# Designing a nanobody against a DUF952 protein

The target, a DUF952 domain-containing protein from the Terrabacteria group: MAFDRSATGLMHSTFHLVPRDTWLAREAGVLPAEPYVAASLVTEGFVHCTDGLDELGPTFDRHYSSDPAAFFALTIDLDALDVPWRFDAPGSPYPHIYGPIIRSAILYCSRVDRTPDGRFAGLEPVSEHS

The starting nanobody: QVQLQESGGGLVQPGGSLRLSCAASGDTFEDYNYGWYRQAPGHQRELVAVKYSESMAIYTESVKGRFTISRDNARKMVYLQMNSLKPEDTAVYYCNAMKKGRSRDPSDGSDYWGQGTQVTVSS

A model of the two together, with the target as the first chain:
């Protein structure tokens, strides 16, 4: 798949990791219709993202391999955002989103599969009710 | 390029109120999202409030229900109404502007800061 959307017109998508219960815990188990406000937006001023599946695994392992929570990876269409985003270091695969994420920009939700020792083992699609 | 100038800080008793103002100039006001951040001595700068649209603002948990961010597009002003002030709100408050849109080049990223205004809530 092409990775430079400016040359081909393909969308630029990225991943955002979130604990499953945080993502699902809104109003009575129904996902909220309003834009998603990641905790880091409040505490750090931006939402953490990772471009590319090959970067996502090492990112998960660095931050969450010891965390027993179940995790989702949200696939986000950066071109659909109504808030700024940017890379804050040359060559970084980590775009930072500076604002809440509108629901139409969230393309897919995937479950993070893990090895027995907690490391990233891949993504599995999640139905909207699982 | 936008320039930001804060005003309205000062000394106030616990339980009091202040209204901070931020004047923006030098670029199209509506091209930016505006926010307020604060920094106490020995602490990292923290988000206080950011206004994304007429109906969307976010606040750090400690100020919810007490502080309100607003903006006046015609006057190119951003405000922070601070009610029920507490000693822990003591900090330098900074206005921030972040240009809407996207950048794949860090040198194109644009966030701008004012010089800050001191708020002191004396016990």
């Amino acid at each position: 798949m092409a990775f430079d959307r400016s040359a081909t017109g393909l969308m630029h998508s990225t991943f955002h990791l979130v604990p499953r219960d945080t993502w699902l815990a809104r109003e009575a188990g129904v996902l909220p219709a309003e834009p998603y406000v990641a905790a880091s937006l409040v505490t750090e001023g931006f939402v953490h993202c990772t471009d590319g599946l090959d970067e996502l695994g090492p990112t998960f392992d660095r931050h969450y391999s010891s965390d027993p929570a179940a995790f989702f990876a949200l696939t986000i269409d950066l071109d659909a955002l109504d808030v700024p985003w940017r890379f804050d270091a040359p060559g970084s695969p980590y775009p930072h989103i500076y604002g809440p994420i509108i629901r139409s920009a969230i393309l897919y939700c995937s479950r993070v599969d893990r090895t027995p020792d907690g490391r990233f083992a891949g993504l599995e699609p999640v139905s909207e009710h699982s | 390029q936008v320039q930001l100038q804060e005003s309205g800080g000062g000394l106030v008793q616990p339980g009091g109120s202040l209204r901070l103002s931020c004047a923006a100039s030098g670029d199209t006001f509506e091209d930016y999202n505006y926010g307020w951040y604060r920094q106490a001595p020995g602490h990292q700068r923290e988000l206080v409030a950011v206004k994304y649209s007429e109906s969307m603002a976010i606040y750090t948990e400690s100020v919810k229900g007490r502080f309100t961010i607003s903006r006046d597009n015609a006057r190119k002003m951003v405000y922070l109404q601070m009610n029920s002030l507490k000693p822990e709100d003591t900090a330098v408050y900074y206005c921030n502007a972040m240009k809407k849109g996207r950048s794949r080049d860090p040198s194109d990223g644009s966030d701008y800061w004012g010089q800050g205004t001191q708020v002191t809530v004396s016990s």

Residues are numbered sequentially along each chain, not by an antibody scheme. The site has two parts. Target P35, V37, L41, Y98, G99 and P100 form a largely nonpolar patch that meets the binder's CDR2, while the target loop from D82 to P90 runs alongside CDR3.

All structures and outcomes here are computed predictions, and real binding may differ. Each mutant is built on, and compared with, the best design so far, called the reference.

## 1. Y59P

It would seem that Y59P leaves predicted affinity far lower. Binder Y59, in CDR2, makes no lasting contact with the target, yet the mutant cannot be placed reliably. Proline restricts the backbone and lacks an amide hydrogen, so it may distort the strand carrying binder I58, which does touch the target.

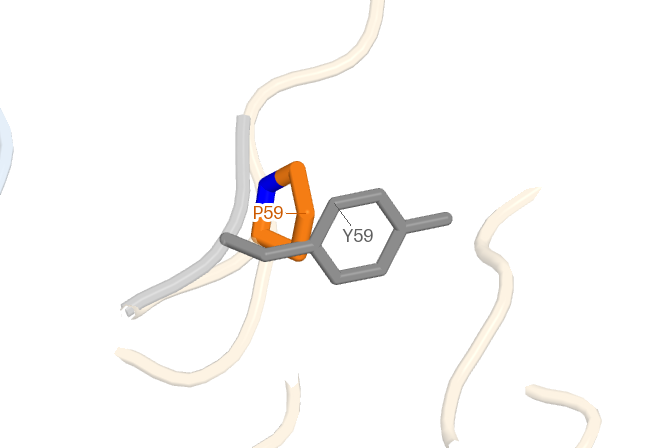
Y59P, with the old side chain gray and the new one orange; target residues, blue in these close-ups, are too distant to appear. The close-ups each come from a single predicted structure, whose polar contacts are dashed; only those that persist from model to model count as bonds in the text.

## 2. Y52V

Scored against the reference, Y52V is predicted to bind much worse. The ring of binder Y52, in CDR2, rests against target V83, Y98, G99 and P100. With valine, the model finds no dependable binding position. A short, branched side chain probably cannot cover this surface.

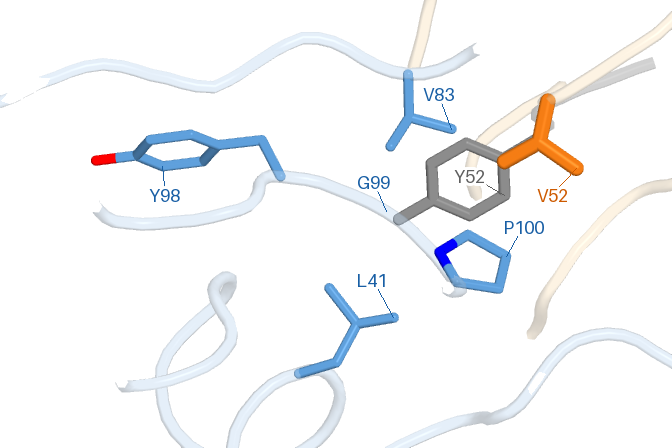
Y52V with target L41, V83, Y98, G99 and P100.

## 3. R102G

Binding-wise, R102G is predicted to be greatly improved. Binder R102, in CDR3, forms a salt bridge with target D79 and lies against W85. Glycine gives up the bridge and only grazes W85, and binder Y52 also loses touch with target V83. Lost contacts cannot explain a gain, but glycine may let the loop adopt a more comfortable backbone shape. This mutant becomes the reference.

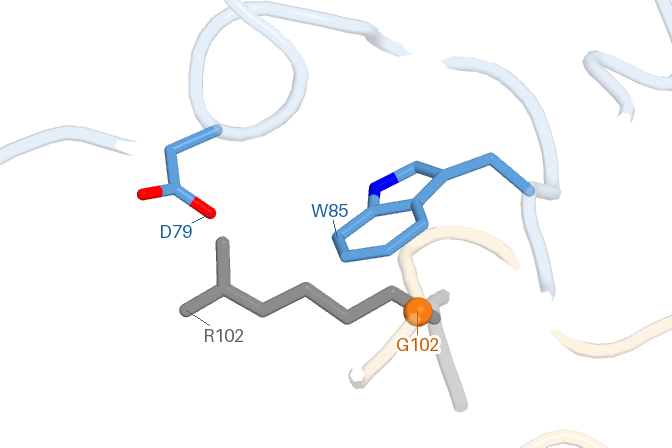
R102G with target D79 and W85.

## 4. Y52F + M56F + P106T

It would seem that Y52F + M56F + P106T leaves predicted affinity about where it was. Binder F52 keeps target G99 and P100 and adds L41 and Y98. Nearby, F56 holds P100 but trades P35 for V37. In CDR3, T106 meets target F87 instead of A89 and P90, and binder K100 reaches target D82. Gains and losses may cancel, and the reference stays.

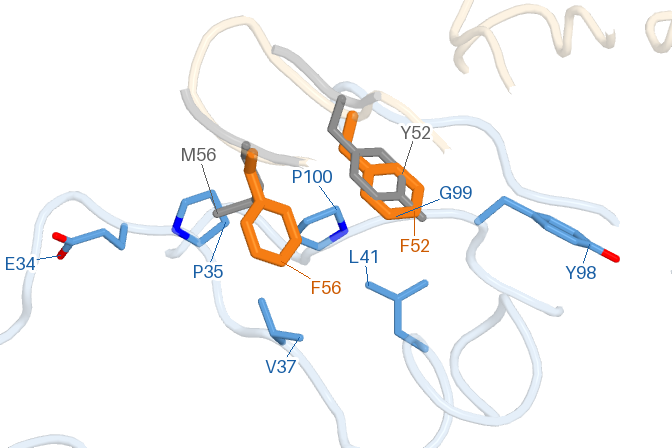
Y52F + M56F with target E34, P35, V37, L41, Y98, G99 and P100.

## 5. G101T

The G101T mutant is judged worse than the reference in predicted binding. Binder residue 101, in CDR3, makes a backbone-to-backbone hydrogen bond with target W85 both before and after, so the contacts do not explain the drop. A side chain may crowd or strain this close approach.

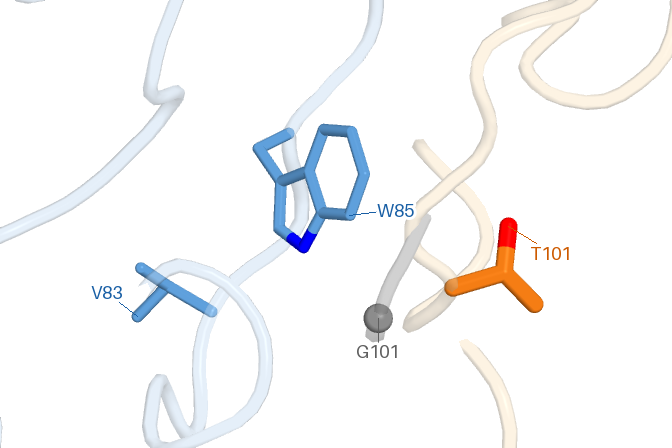
G101T with target V83 and W85.

## 6. Y52R

For Y52R, modelled binding is severely impaired. The binder's tyrosine lies against target G99 and P100, whereas the arginine mutant has no trustworthy placement. Arginine has ample length, but its charge probably suits this nonpolar patch poorly. Taken with valine, it suggests a need for a broad, uncharged ring.

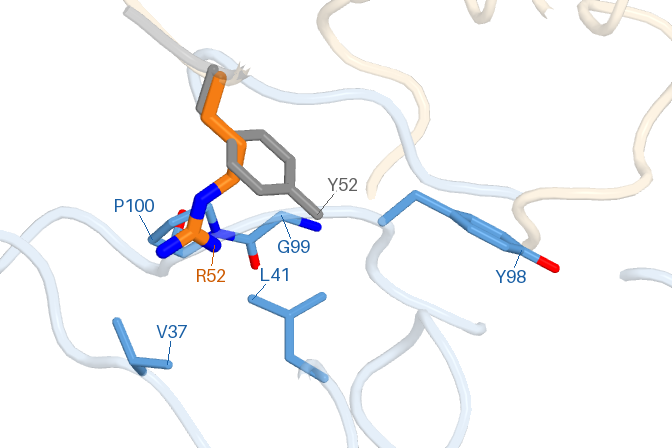
Y52R, laid onto the earlier design's pose, with target V37, L41, Y98, G99 and P100.

## 7. N33V

N33V appears to leave predicted affinity higher. Binder residue 33, in CDR1, touches target P84 as either asparagine or valine. The likely difference is chemical: proline's ring offers a polar amide no hydrogen bond, but makes a good partner for a nonpolar side chain. The mutation joins R102G in the reference.

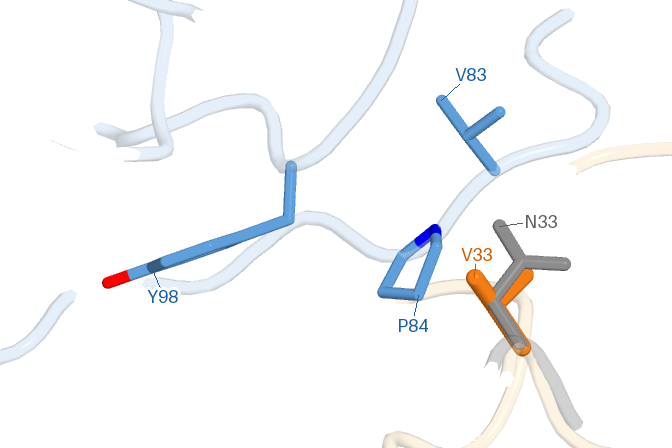
N33V with target V83, P84 and Y98.

## 8. G102M

Set against the reference, G102M is predicted to bind worse. Methionine makes fuller contact with target W85 than glycine does, and binder S103 gains a backbone hydrogen bond to W85 and contact with R86. Further along, however, binder R104 loses its salt bridge to target D51 and its side contact with F87, while binder P106 leaves A89. A side chain at 102 seems to shift the rest of CDR3 unfavorably.

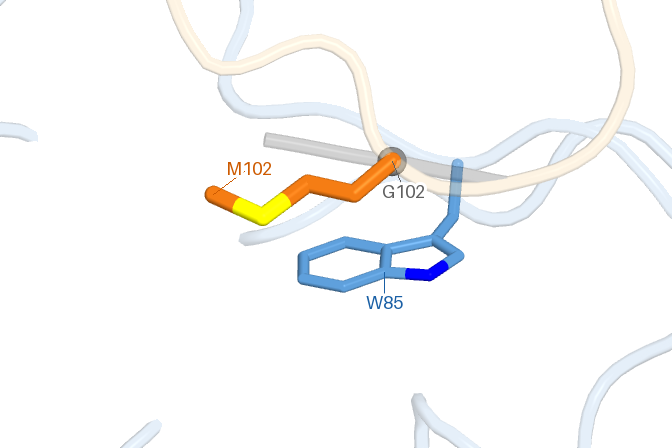
G102M with target W85.

## 9. G101L

In binding terms, G101L is predicted to be impaired. Binder L101 loses glycine's backbone hydrogen bond to target W85 and finds no stable replacement, although binder S103 now bonds to that residue. Threonine kept the bond and still fell behind, so the common problem is probably having a side chain here.

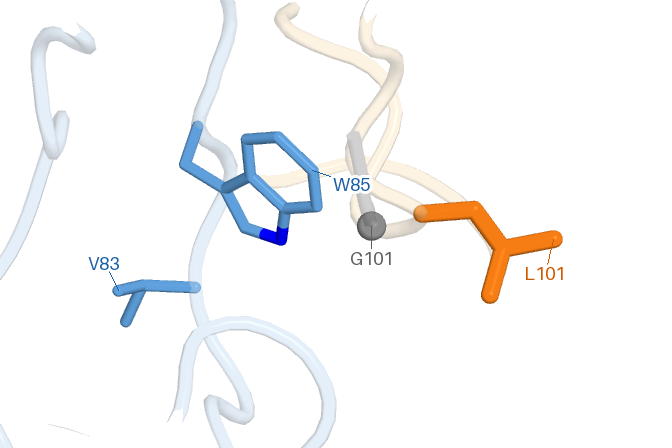
G101L with target V83 and W85.

## 10. M98L + G102K + D108E

It would seem that M98L + G102K + D108E leaves predicted affinity much lower. Binder L98 keeps target P84 and Y98 but loses R86, and residue 108 stays clear of the target. K102 restores the salt bridge to target D79 and lies against W85. As with G102M, binder S103 bonds to W85 while R104 loses target D51. That resemblance makes position 102 a suspect, but the mutations cannot be separated.

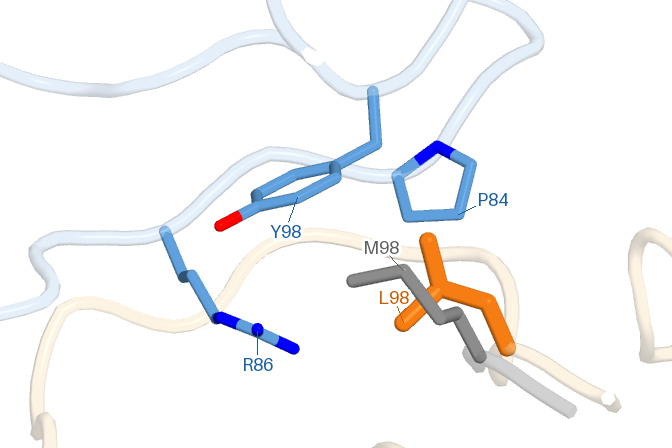
M98L with target P84, R86 and Y98.

## 11. G109S

G109S is judged roughly equivalent to the reference in predicted binding. The backbone of binder G109, in CDR3, hydrogen-bonds to target R86, while serine makes no persistent contact. That bond appears dispensable, perhaps because water can replace it. Glycine stays.

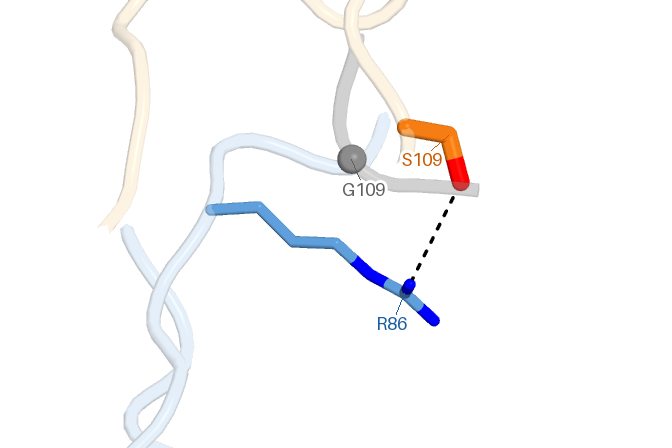
G109S with target R86.

## 12. S103P + D105Y + S110N

Binding-wise, S103P + D105Y + S110N is predicted to be improved. Binder S103 only brushes target W85, R86 and F87, whereas proline settles against W85 and may stiffen CDR3. D105 has no regular partner, but tyrosine meets the aromatic target F87. N110 turns a glancing contact with target R86 into a firmer one.

These gains seem to outweigh binder R104 losing target D51 and its side contact with F87, and P106 losing target P90. No single mutation can be credited, and all three enter the reference.

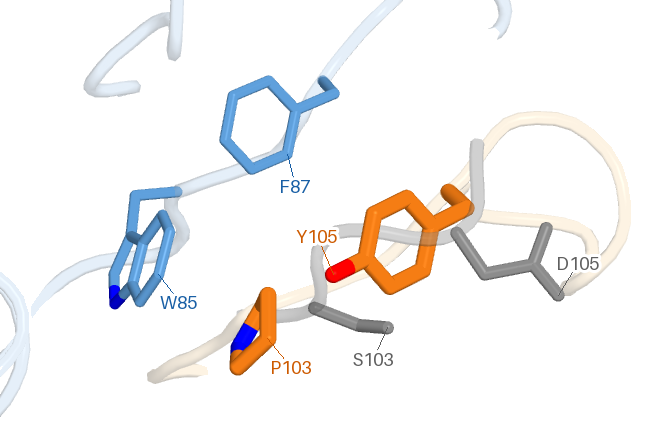
S103P + D105Y with target W85 and F87.

## 13. Y52F

Y52F alone seems to leave predicted affinity essentially unchanged. Either binder ring sits against target L41, G99 and P100. Given the valine and arginine results, the aromatic ring appears to matter and the hydroxyl very little. Tyrosine is retained.

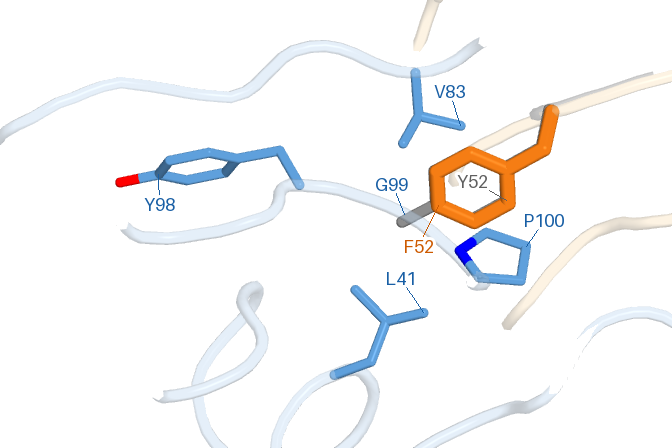
Y52F with target L41, V83, Y98, G99 and P100.

## 14. R104A

Compared with the reference, R104A is predicted to bind about equally well. Binder residue 104 now holds target F87 through a backbone-to-backbone hydrogen bond, which alanine also makes. The long, charged side chain seems to add little in this context, though the reference keeps it.

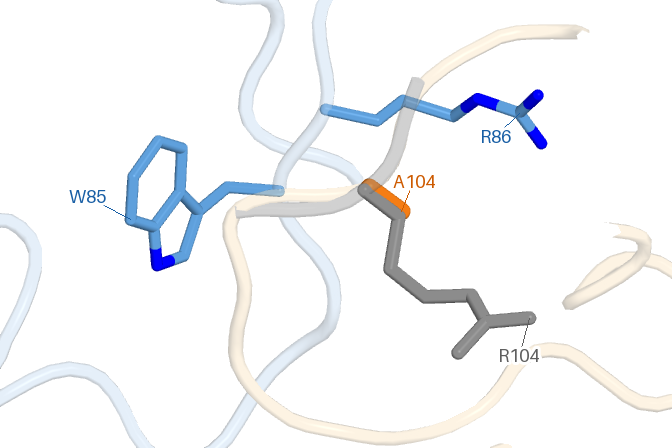
R104A with target W85 and R86.

## 15. M56L + G102L + P103I

For M56L + G102L + P103I, modelled binding is heavily impaired. Binder L56 keeps target P35 and P100 but loses V37. L102 skims target W85 just as glycine does, and I103 loosens proline's contact with it. Replacing both glycine and proline may reshape the loop, but no one mutation can be blamed.

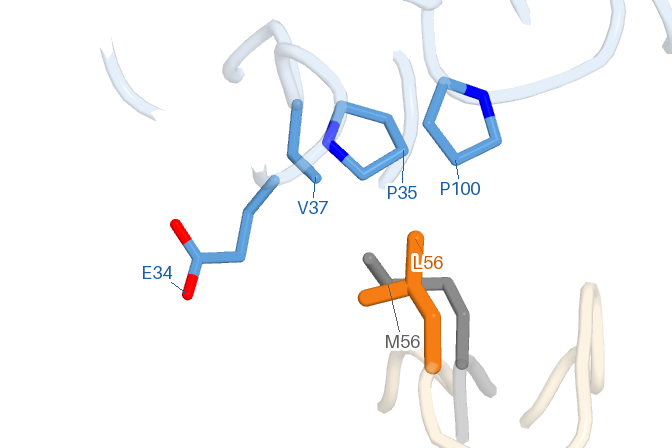
M56L with target E34, P35, V37 and P100.

## The final design

The best design is mutant 12, which carries N33V + R102G + S103P + D105Y + S110N. It is predicted to bind far better than the starting nanobody, with a confidently modelled interface.

Its sequence: QVQLQESGGGLVQPGGSLRLSCAASGDTFEDYVYGWYRQAPGHQRELVAVKYSESMAIYTESVKGRFTISRDNARKMVYLQMNSLKPEDTAVYYCNAMKKGGPRYPSDGNDYWGQGTQVTVSS

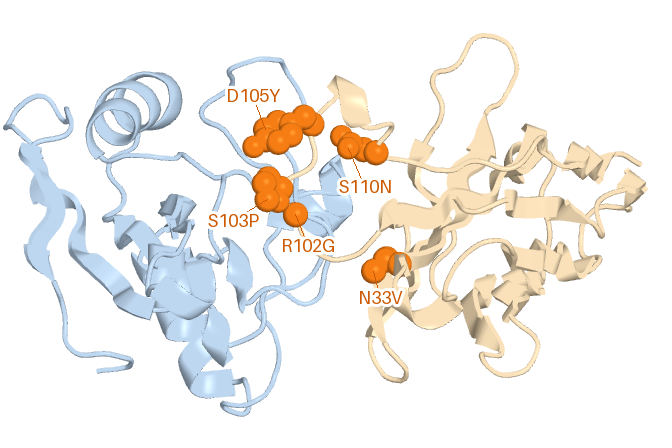
The final complex, with the target pale blue, the binder pale orange and the side chains that differ from the start as orange spheres.

## What this target wants from a binder

On the nonpolar patch, the predictions favor an aromatic ring at binder position 52, either tyrosine or phenylalanine, over target L41, G99 and P100. Hydrophobic binder M56 and I58 complete that cover. Against target P84, they favor nonpolar valine at binder position 33, with binder M98 spanning target P84 and Y98.

Along the target loop, they favor close backbone pairing, binder G101 with target V83 and W85, and binder residue 104 with F87. Glycine fares best at both 101 and 102, while the side chain at 104 can be small. Binder P103, Y105 and N110 are favored as a set, meeting target W85, F87 and R86 respectively. Binder D111 forms a salt bridge with target R86, though its contribution is untested.

The predictions argue against a small or charged residue at binder position 52, proline at 59, and added bulk at 101 or 102, even when that bulk buys a salt bridge to target D79.